Side-chain changes in an antibody against a histidine kinase

The binder, an antibody Fv, covers a mostly helical surface of a histidine kinase from Gammaproteobacteria. Acidic side chains lie beside exposed hydrophobic ones across much of this surface, with a more polar stretch alongside.

Target sequence, possibly a single domain of the protein: MSEHQHIDHDALAELRDVMEDEFVILVNTFLQDADDRLEQLRAGAASEDAEEVRKMAHSFKGSCINIGAPELAERCRTAEQRGRYGDLSDIHDCISAIEAELGAVRQELAHFRDG

Starting binder: VH: DVQLQESGPSLVKPSQTLSLTCSVTGDSVTSRAWSWIRKFPGNRLEYMGYVLRDGRTSYNPSLKSRISITRDTSKNQYYLDLNSVTTEDTATYYCANFLHDYWGQGTLVTVSA VL: DIVLTQSPATLSVTPGNSVSLSCRASQSWSSIMHWYQQKSHESPRLLIKYTSKLLSGIPSRFSGSGSGTDFTLSINSVETEDFGMYFCQQTTGFLMTFGGGTKLEIK

Predicted structure:
């Protein structure tokens, strides 16, 4: 399949080294936060609240950059842009793309957490 | 039972290099990431940087080019060098591990002519 | 980058009463916040990691909570030994940021 960088392997390896036993907590916290933010994005989209979509997508993007998930961050930036310009016509497609990439990120983070 | 102790001069003149040593006991200096943190008059804390287990370093951007953190595995010590100091570098300097579970007792360094 | 704003700067309390100390992050990048206590002439002491995880040896009257941009350190029934400075801290990547601190003092 096409090669796609879901996570920054070098950054995560360094983070795992310095966090010692606490790396598991860091990964689990990110994944729980991500699930919560995805639900908030869905709620904002359902209520057609462009500012709420913008705020949640912006926050989610920052979290993704922090953990080293560049493609997920980019998909969050797309949703943020839709909220910023008040054009939610394709927002459910944006959210579906975020959800799909979060699934791939979850699998790769689980490998780093467990191995 | 990890213990950290800072040592070095308590007075440094402006434009000189501030050099401090952290002595580590109860653990190897290569077994953890180690950091330097300072507290200014007025109680503001500033993270300065750290050295990783493999010897790589990361520094606070505000200290960029002025800071160097190194270590000596044979003495079980790591070091802070801060170049071109000014009176605004007057602070209590602490060594600590990256996770901040262990701290040295701190050493006050005054930068004054 | 993240700025951490602690409020109030000084909190006066009578021992036995409960207090909450606030730390607000400028951006909602993480639900993770760490809390430190520093008494006069002592090194900082880590109290709480990961927003709500109390370190071993820290009295159970301390607790932490929060998410998004708003985080709280709570002290139930303040004791005289609790007076001092309290700092919040967040790590973004490898950059560590401390709040400006709250001084807890006797009323």
């Amino acid at each position: 399949m096409s090669e796609h960088q879901h996570i920054d392997h070098d950054a995560l390896a360094e983070l795992r080294d310095v966090m010692e036993d606490e790396f598991v907590i860091l990964v689990n916290t990110f994944l729980q936060d991500a699930d919560d933010r995805l639900e908030q994005l869905r709620a904002g989209a359902a209520s057609e609240d462009a500012e709420e979509v913008r705020k949640m997508a912006h926050s989610f993007k920052g979290s993704c950059i922090n953990i080293g998930a560049p493609e997920l961050a980019e998909r969050c930036r797309t949703a943020e842009q839709r909220g910023r310009y008040g054009d939610l016509s394709d927002i459910h497609d944006c959210i579906s793309a975020i959800e799909a990439e979060l699934g791939a990120v979850r699998q790769e983070l689980a490998h780093f957490r467990d191995g | 039972d990890v213990q950290l102790q800072e040592s070095g001069p308590s007075l440094v003149k402006p434009s000189q290099t501030l050099s401090l040593t952290c002595s580590v006991t109860g653990d190897s200096v290569t077994s953890r990431a180690w950091s330097w943190i300072r507290k200014f008059p007025g109680n503001r804390l500033e993270y300065m940087g750290y050295v990783l287990r493999d010897g790589r370093t990361s520094y606070n951007p505000s200290l960029k080019s002025r800071i160097s953190i190194t270590r000596d595995t044979s003495k079980n010590q790591y070091y802070l060098d801060l170049n071109s100091v000014t009176t605004e570098d007057t602070a209590t300097y602490y060594c600590a591990n990256f996770l901040h579970d262990y701290w040295g007792q701190g050493t006050l360094v005054t930068v004054s002519a | 980058d993240i700025v951490l704003t602690q409020s109030p700067a000084t909190l006066s309390v009578t021992p036995g009463n409960s207090v909450s100390l606030s730390c607000r992050a400028s951006q909602s990048w993480s639900s993770i916040m760490h809390w430190y206590q520093q008494k006069s002439h002592e090194s900082p002491r880590l109290l709480i990691k990961y927003t709500s995880k109390l370190l071993s040896g820290i009295p159970s009257r301390f607790s932490g909570s929060g998410s998004g941009t708003d985080f709280t350190l709570s002290i139930n029934s303040v004791e005289t030994e609790d007076f001092g400075m309290y700092f919040c801290q967040q790590t973004t990547g490898f950059l560590m940021t401390f709040g400006g601190g709250t001084k807890l003092e006797i009323k």

All structures and outcomes here are predicted by a structural model, plausible but untested by experiment. Numbering runs sequentially along each chain rather than following an antibody scheme, and binder residues are marked heavy or light. Each variant is made from, and compared with, the best design so far, called the incumbent.

1. What does heavy Arg53Ser do, given that this CDR-H2 arginine packs against target Asp17, forms a salt bridge with it and hydrogen-bonds to its backbone? Result: The change is predicted to be severely damaging, and the model cannot place the binder reliably. Serine is short and neutral, so it probably supplies neither the reach nor the charge that holds this aspartate.

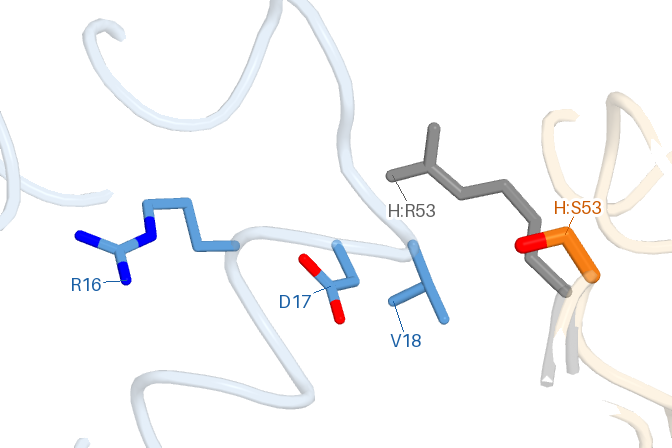
Heavy Arg53Ser, laid onto the incumbent's pose, near target Arg16, Asp17 and Val18, with the old side chain gray, the new one orange and target residues blue. Each close-up shows one of several predicted models, with close polar atoms joined by dashes; only those that persist from model to model count as bonds in the text.

2. How does heavy Arg53Asn/light Thr92Asn fare, where the arginine engages target Asp17 and the CDR-L3 threonine only grazes target Asn66? Result: The modelled interface deteriorates sharply, leaving no trustworthy pose. Asparagine can donate hydrogen bonds but, like serine, cannot form a salt bridge. Losing the arginine could account for the result, although the light-chain change is not tested alone.

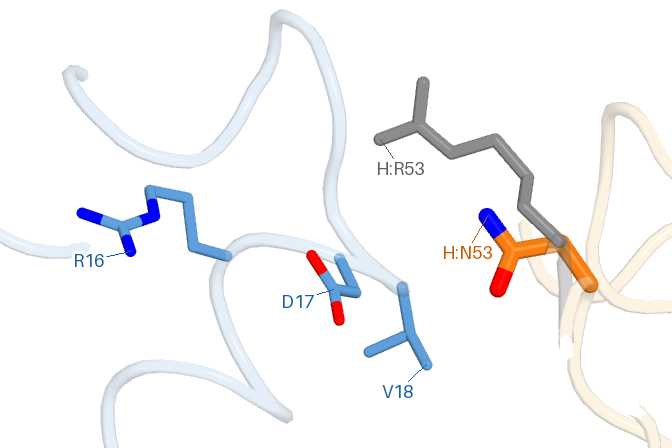
Heavy Arg53Asn with target Arg16, Asp17 and Val18.

3. What follows from heavy Arg56Ile, at a CDR-H2 position in marginal contact with target Glu14? Result: Isoleucine is predicted to be damaging, and the binder's placement becomes uncertain. So faint a contact hardly explains this. Charges attract over a distance, however, so the arginine may complement this acidic region in a way a hydrophobic side chain cannot.

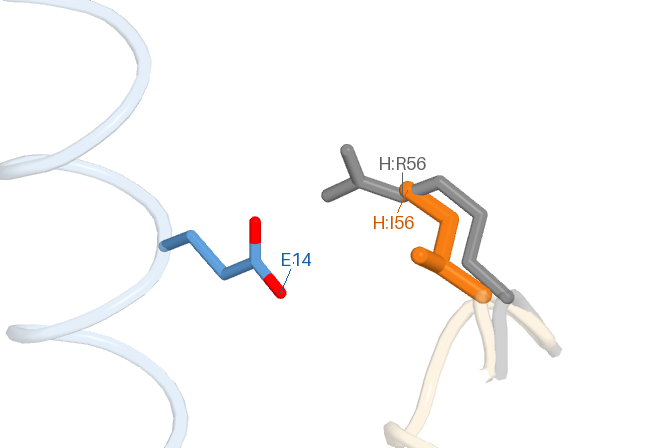
Heavy Arg56Ile, laid onto the incumbent's pose, beside target Glu14.

4. Heavy Phe98Asn replaces a CDR-H3 ring that rests on target Val18. What happens? Result: The modelled interface deteriorates, and no dependable pose emerges. Valine offers only hydrocarbon to a partner, which a phenyl ring can cover well. A small polar amide probably leaves it exposed and finds no hydrogen bond in return.

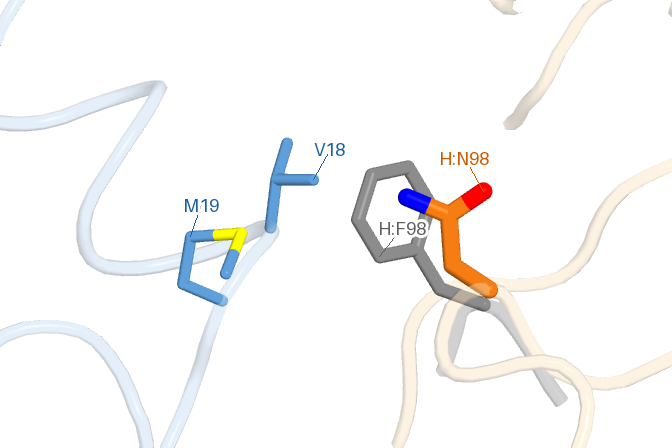
Heavy Phe98Asn with target Val18 and Met19.

5. What is the effect of heavy Leu99Ser, where the CDR-H3 leucine lies against target Met19, Glu20 and Glu22? Result: Heavy damage is predicted, with no convincing arrangement of the complex. Leucine can pack against both the methionine and the hydrocarbon stems of the glutamates. Serine is likely too small and polar to fill that space.

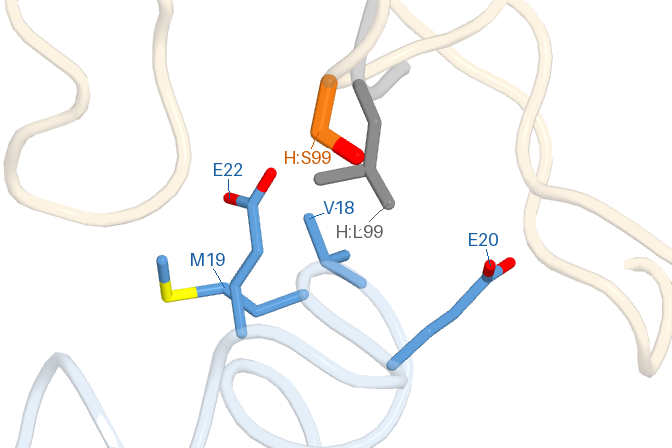
Heavy Leu99Ser with target Val18, Met19, Glu20 and Glu22.

6. How does the design respond to light Gly93Asp, at a CDR-L3 glycine whose backbone hydrogen-bonds to target Asn66? Result: The change is predicted to be damaging, and the pose is left in doubt. Glycine permits tight approaches and unusual backbone angles. Aspartate may crowd the contact or reshape the loop, and it adds negative charge opposite an acidic target.

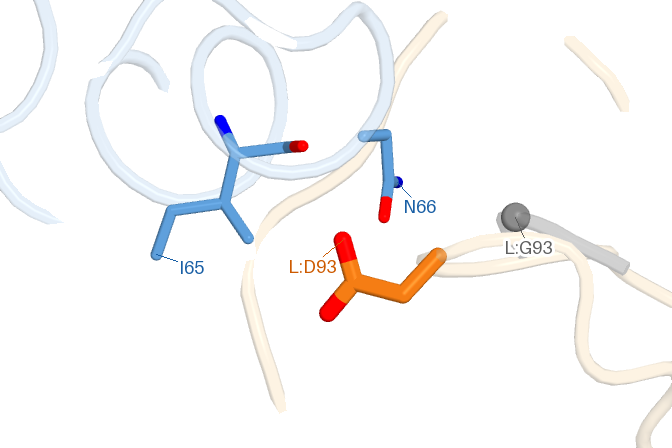
Light Gly93Asp with target Ile65 and Asn66.

7. What does light Trp29Tyr do in CDR-L1, where the tryptophan packs against target Gly62? Result: The modelled interface improves, and this variant becomes the incumbent. Tyrosine keeps the contact with Gly62 and adds a hydrogen bond to target His58. A glycine leaves a flat opening on a helix that either ring can cover, so the gain probably comes from the added polar contact.

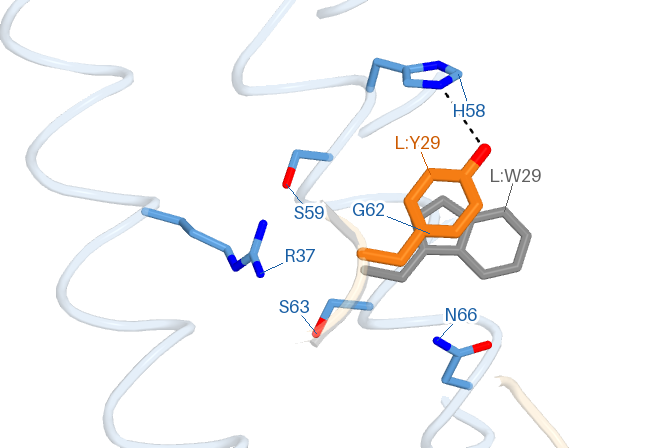
Light Trp29Tyr with target residues including His58, Ser59 and Gly62.

8. Heavy Phe98Tyr/light Ser31Tyr alters the ring on target Val18 and a CDR-L1 serine that hydrogen-bonds to target Asp33. How does the pair fare? Result: Together the changes are predicted to be damaging. Heavy Tyr98 still packs on Val18, but light Tyr31 loses the bond to Asp33 and only brushes target Ser63. Neighbouring light Ile32 trades target Thr29 for Leu26. The lost bond and shifted packing suggest trouble in CDR-L1, though neither change is isolated.

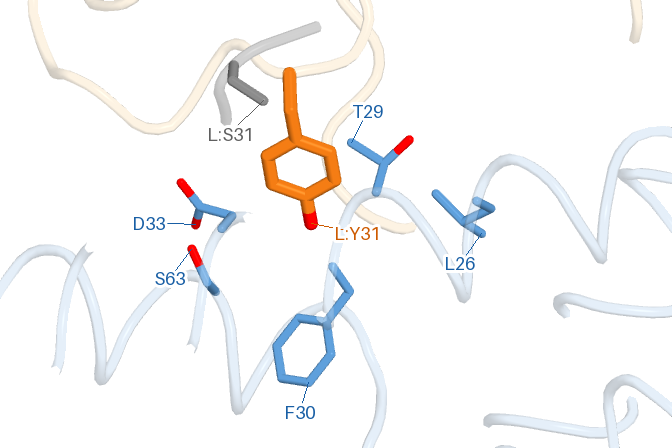
Light Ser31Tyr with target Leu26, Thr29, Phe30, Asp33 and Ser63.

9. What comes of light Lys53Arg, at a CDR-L2 lysine with no consistent target contact in the incumbent? Result: Arginine is predicted to be advantageous and joins light Tyr29 in the new incumbent. It forms a salt bridge with target Glu22. The charge is unchanged, so the benefit probably reflects the longer reach and broad guanidinium group, which pairs readily with a carboxylate.

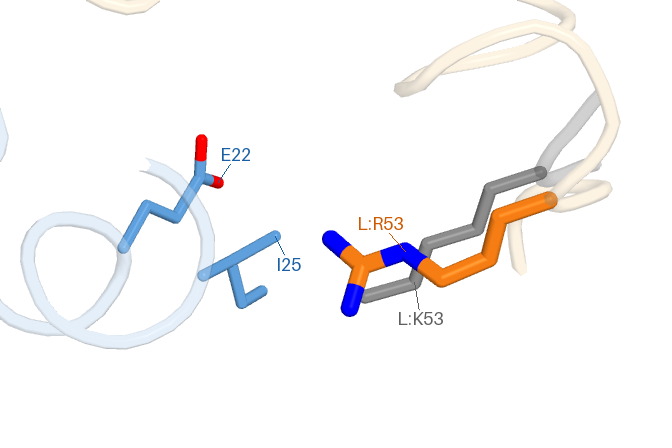
Light Lys53Arg with target Glu22 and Ile25.

10. How does light Ser30Thr/Ser31Leu perform, when the first serine skims target Asp33 and Arg37 and the second hydrogen-bonds to Asp33? Result: The modelled interface deteriorates greatly, and the binder has no reliable placement. Threonine retains a hydroxyl, whereas leucine offers the aspartate no side-chain donor. That makes leucine the likelier cause, but this pair alone cannot establish it.

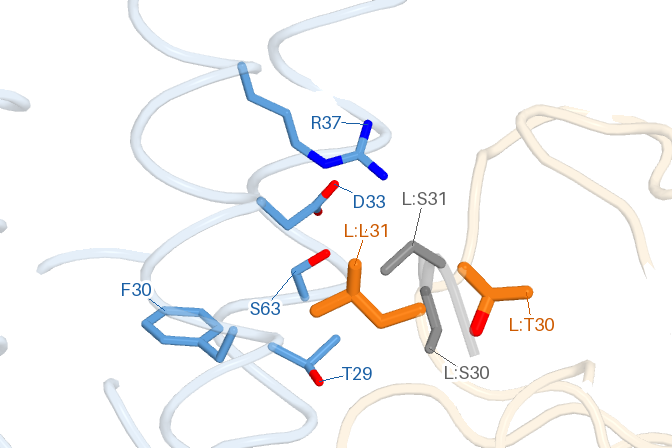
Light Ser30Thr/Ser31Leu with target Thr29, Phe30, Asp33, Arg37 and Ser63.

11. What about heavy Ser58Tyr/light Ser31Leu, which replaces a CDR-H2 serine at the fringe of target Glu14 and the serine bonded to target Asp33? Result: This combination is predicted to be very damaging, again without a credible pose. Tyrosine could crowd Glu14, but the leucine shared with the previous variant is the simpler explanation.

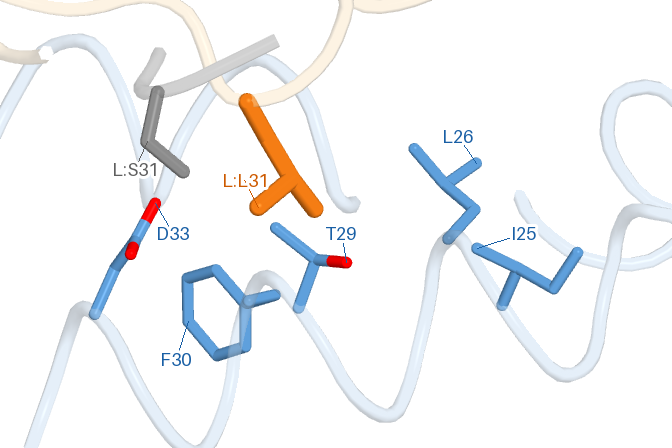
Light Ser31Leu, laid onto the incumbent's pose, near target residues including Thr29, Phe30 and Asp33.

12. What does light Ser31Leu do by itself to a design that has a hydrogen bond from this serine to target Asp33? Result: The modelled interface deteriorates steeply and cannot be placed with confidence. Leucine alone is therefore enough to explain the two preceding outcomes, which say little about its partner changes. Since tyrosine also loses the bond, the position appears to need a hydroxyl held close to the backbone.

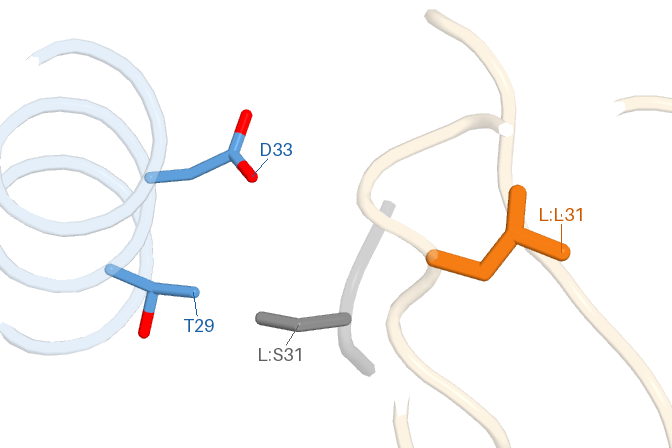
Light Ser31Leu with target Thr29 and Asp33.

13. Light Tyr29Glu replaces a residue that packs on target Ser59 and Gly62, hydrogen-bonds to target His58 and makes a backbone-mediated bond with target Arg37. What is the outcome? Result: Glutamate is predicted to be highly damaging. The binder adopts a different pose, in which the new residue merely grazes target Ile25 and Thr29. Although an acid might seem suited to a nearby arginine and histidine, the site apparently depends on the flat ring that tryptophan and tyrosine both provide.

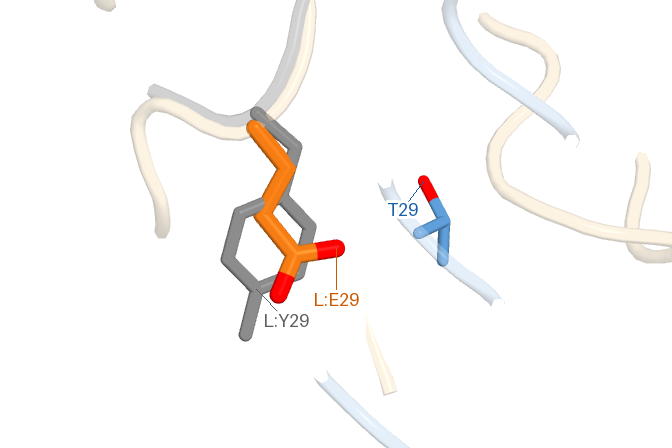
Light Tyr29Glu near target Thr29, with the incumbent laid onto the variant's pose.

14. How does heavy Leu52His/light Tyr50Phe fare, where the CDR-H2 leucine packs on target Glu14, and the CDR-L2 tyrosine packs on target Glu22 and Ile25 while hydrogen-bonding to Glu22? Result: The pair is predicted to be advantageous, and both changes enter the incumbent. Heavy His52 keeps the packing on Glu14, adds a hydrogen bond to it and also contacts target Val18. Heavy Arg56 gains a salt bridge with Glu14. Light Phe50 gives up its hydrogen bond but keeps its packing, and light Lys49 now packs on Glu22. Better polar pairing around Glu14 is a plausible reason, but the credit cannot be divided between the changes.

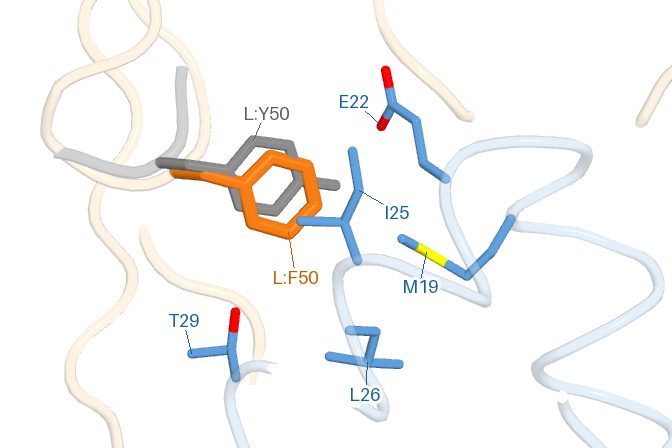
Light Tyr50Phe with target Met19, Glu22, Ile25, Leu26 and Thr29.

15. What results from heavy Asp54Gly/light Ser30Arg, where the CDR-H2 aspartate lightly touches target Asp17 and the CDR-L1 serine lightly touches target Asp33 and Arg37? Result: The modelled interface deteriorates, so the incumbent stays. Heavy Gly54 makes no lasting contact, and light Arg30 packs on target Leu26 without pairing with Asp33. Light Phe94 gains packing on target Val18, but heavy His52 loses it. Heavy Arg53 also stops packing on Asp17, and light Ser31 loses its bond to Asp33. These losses probably outweigh the gains, and either change could be responsible.

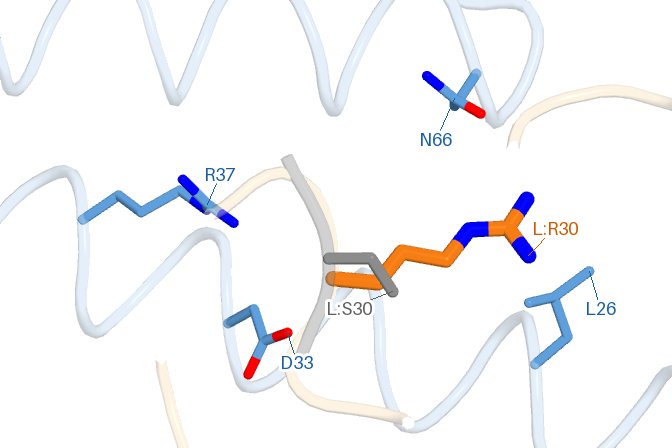
Light Ser30Arg with target Leu26, Asp33, Arg37 and Asn66.

The best design overall is variant 14, which carries heavy Leu52His and light Trp29Tyr/Tyr50Phe/Lys53Arg. Its modelled interface is much improved over the start and is predicted with confidence.

Final binder: VH: DVQLQESGPSLVKPSQTLSLTCSVTGDSVTSRAWSWIRKFPGNRLEYMGYVHRDGRTSYNPSLKSRISITRDTSKNQYYLDLNSVTTEDTATYYCANFLHDYWGQGTLVTVSA VL: DIVLTQSPATLSVTPGNSVSLSCRASQSYSSIMHWYQQKSHESPRLLIKFTSRLLSGIPSRFSGSGSGTDFTLSINSVETEDFGMYFCQQTTGFLMTFGGGTKLEIK

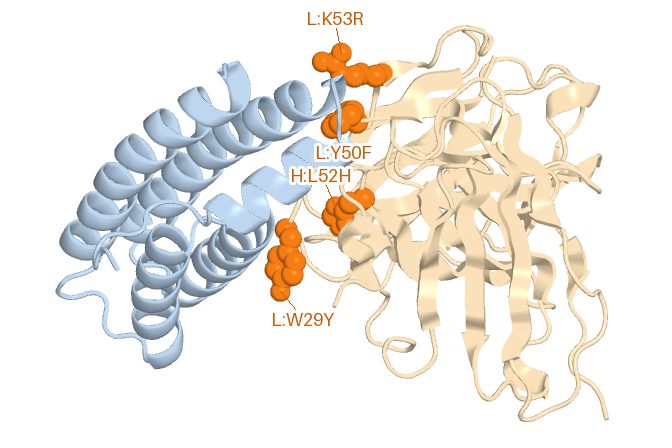
The whole final complex, with the target pale blue, the binder pale orange and side chains that differ from the start as orange spheres.

Against this target, the predictions favor positive charges and hydrogen-bond donors facing the acidic residues. Heavy Arg53 holds target Asp17, while heavy His52, Arg56 and Ser58 surround target Glu14. Heavy Arg32 pairs with target Glu20 and light Lys49 with target Glu22, though neither is varied here. Arginine is preferred to lysine at light position 53, even though in the final model it packs on target Ile25 rather than keeping its salt bridge.

The predictions also favor hydrophobic cover between these charges: heavy Phe98 on target Val18, heavy Leu99 on target Met19, and a ring at light position 50 on target Ile25. In CDR-L1 they favor an aromatic residue at position 29, preferably tyrosine, over target Gly62 and bonded to His58, and a small serine at position 31 for target Asp33. They disfavor neutral replacements for heavy Arg53 or Arg56, small polar residues at heavy positions 98 and 99, bulky side chains at light position 31, and acids in place of light Tyr29 or Gly93.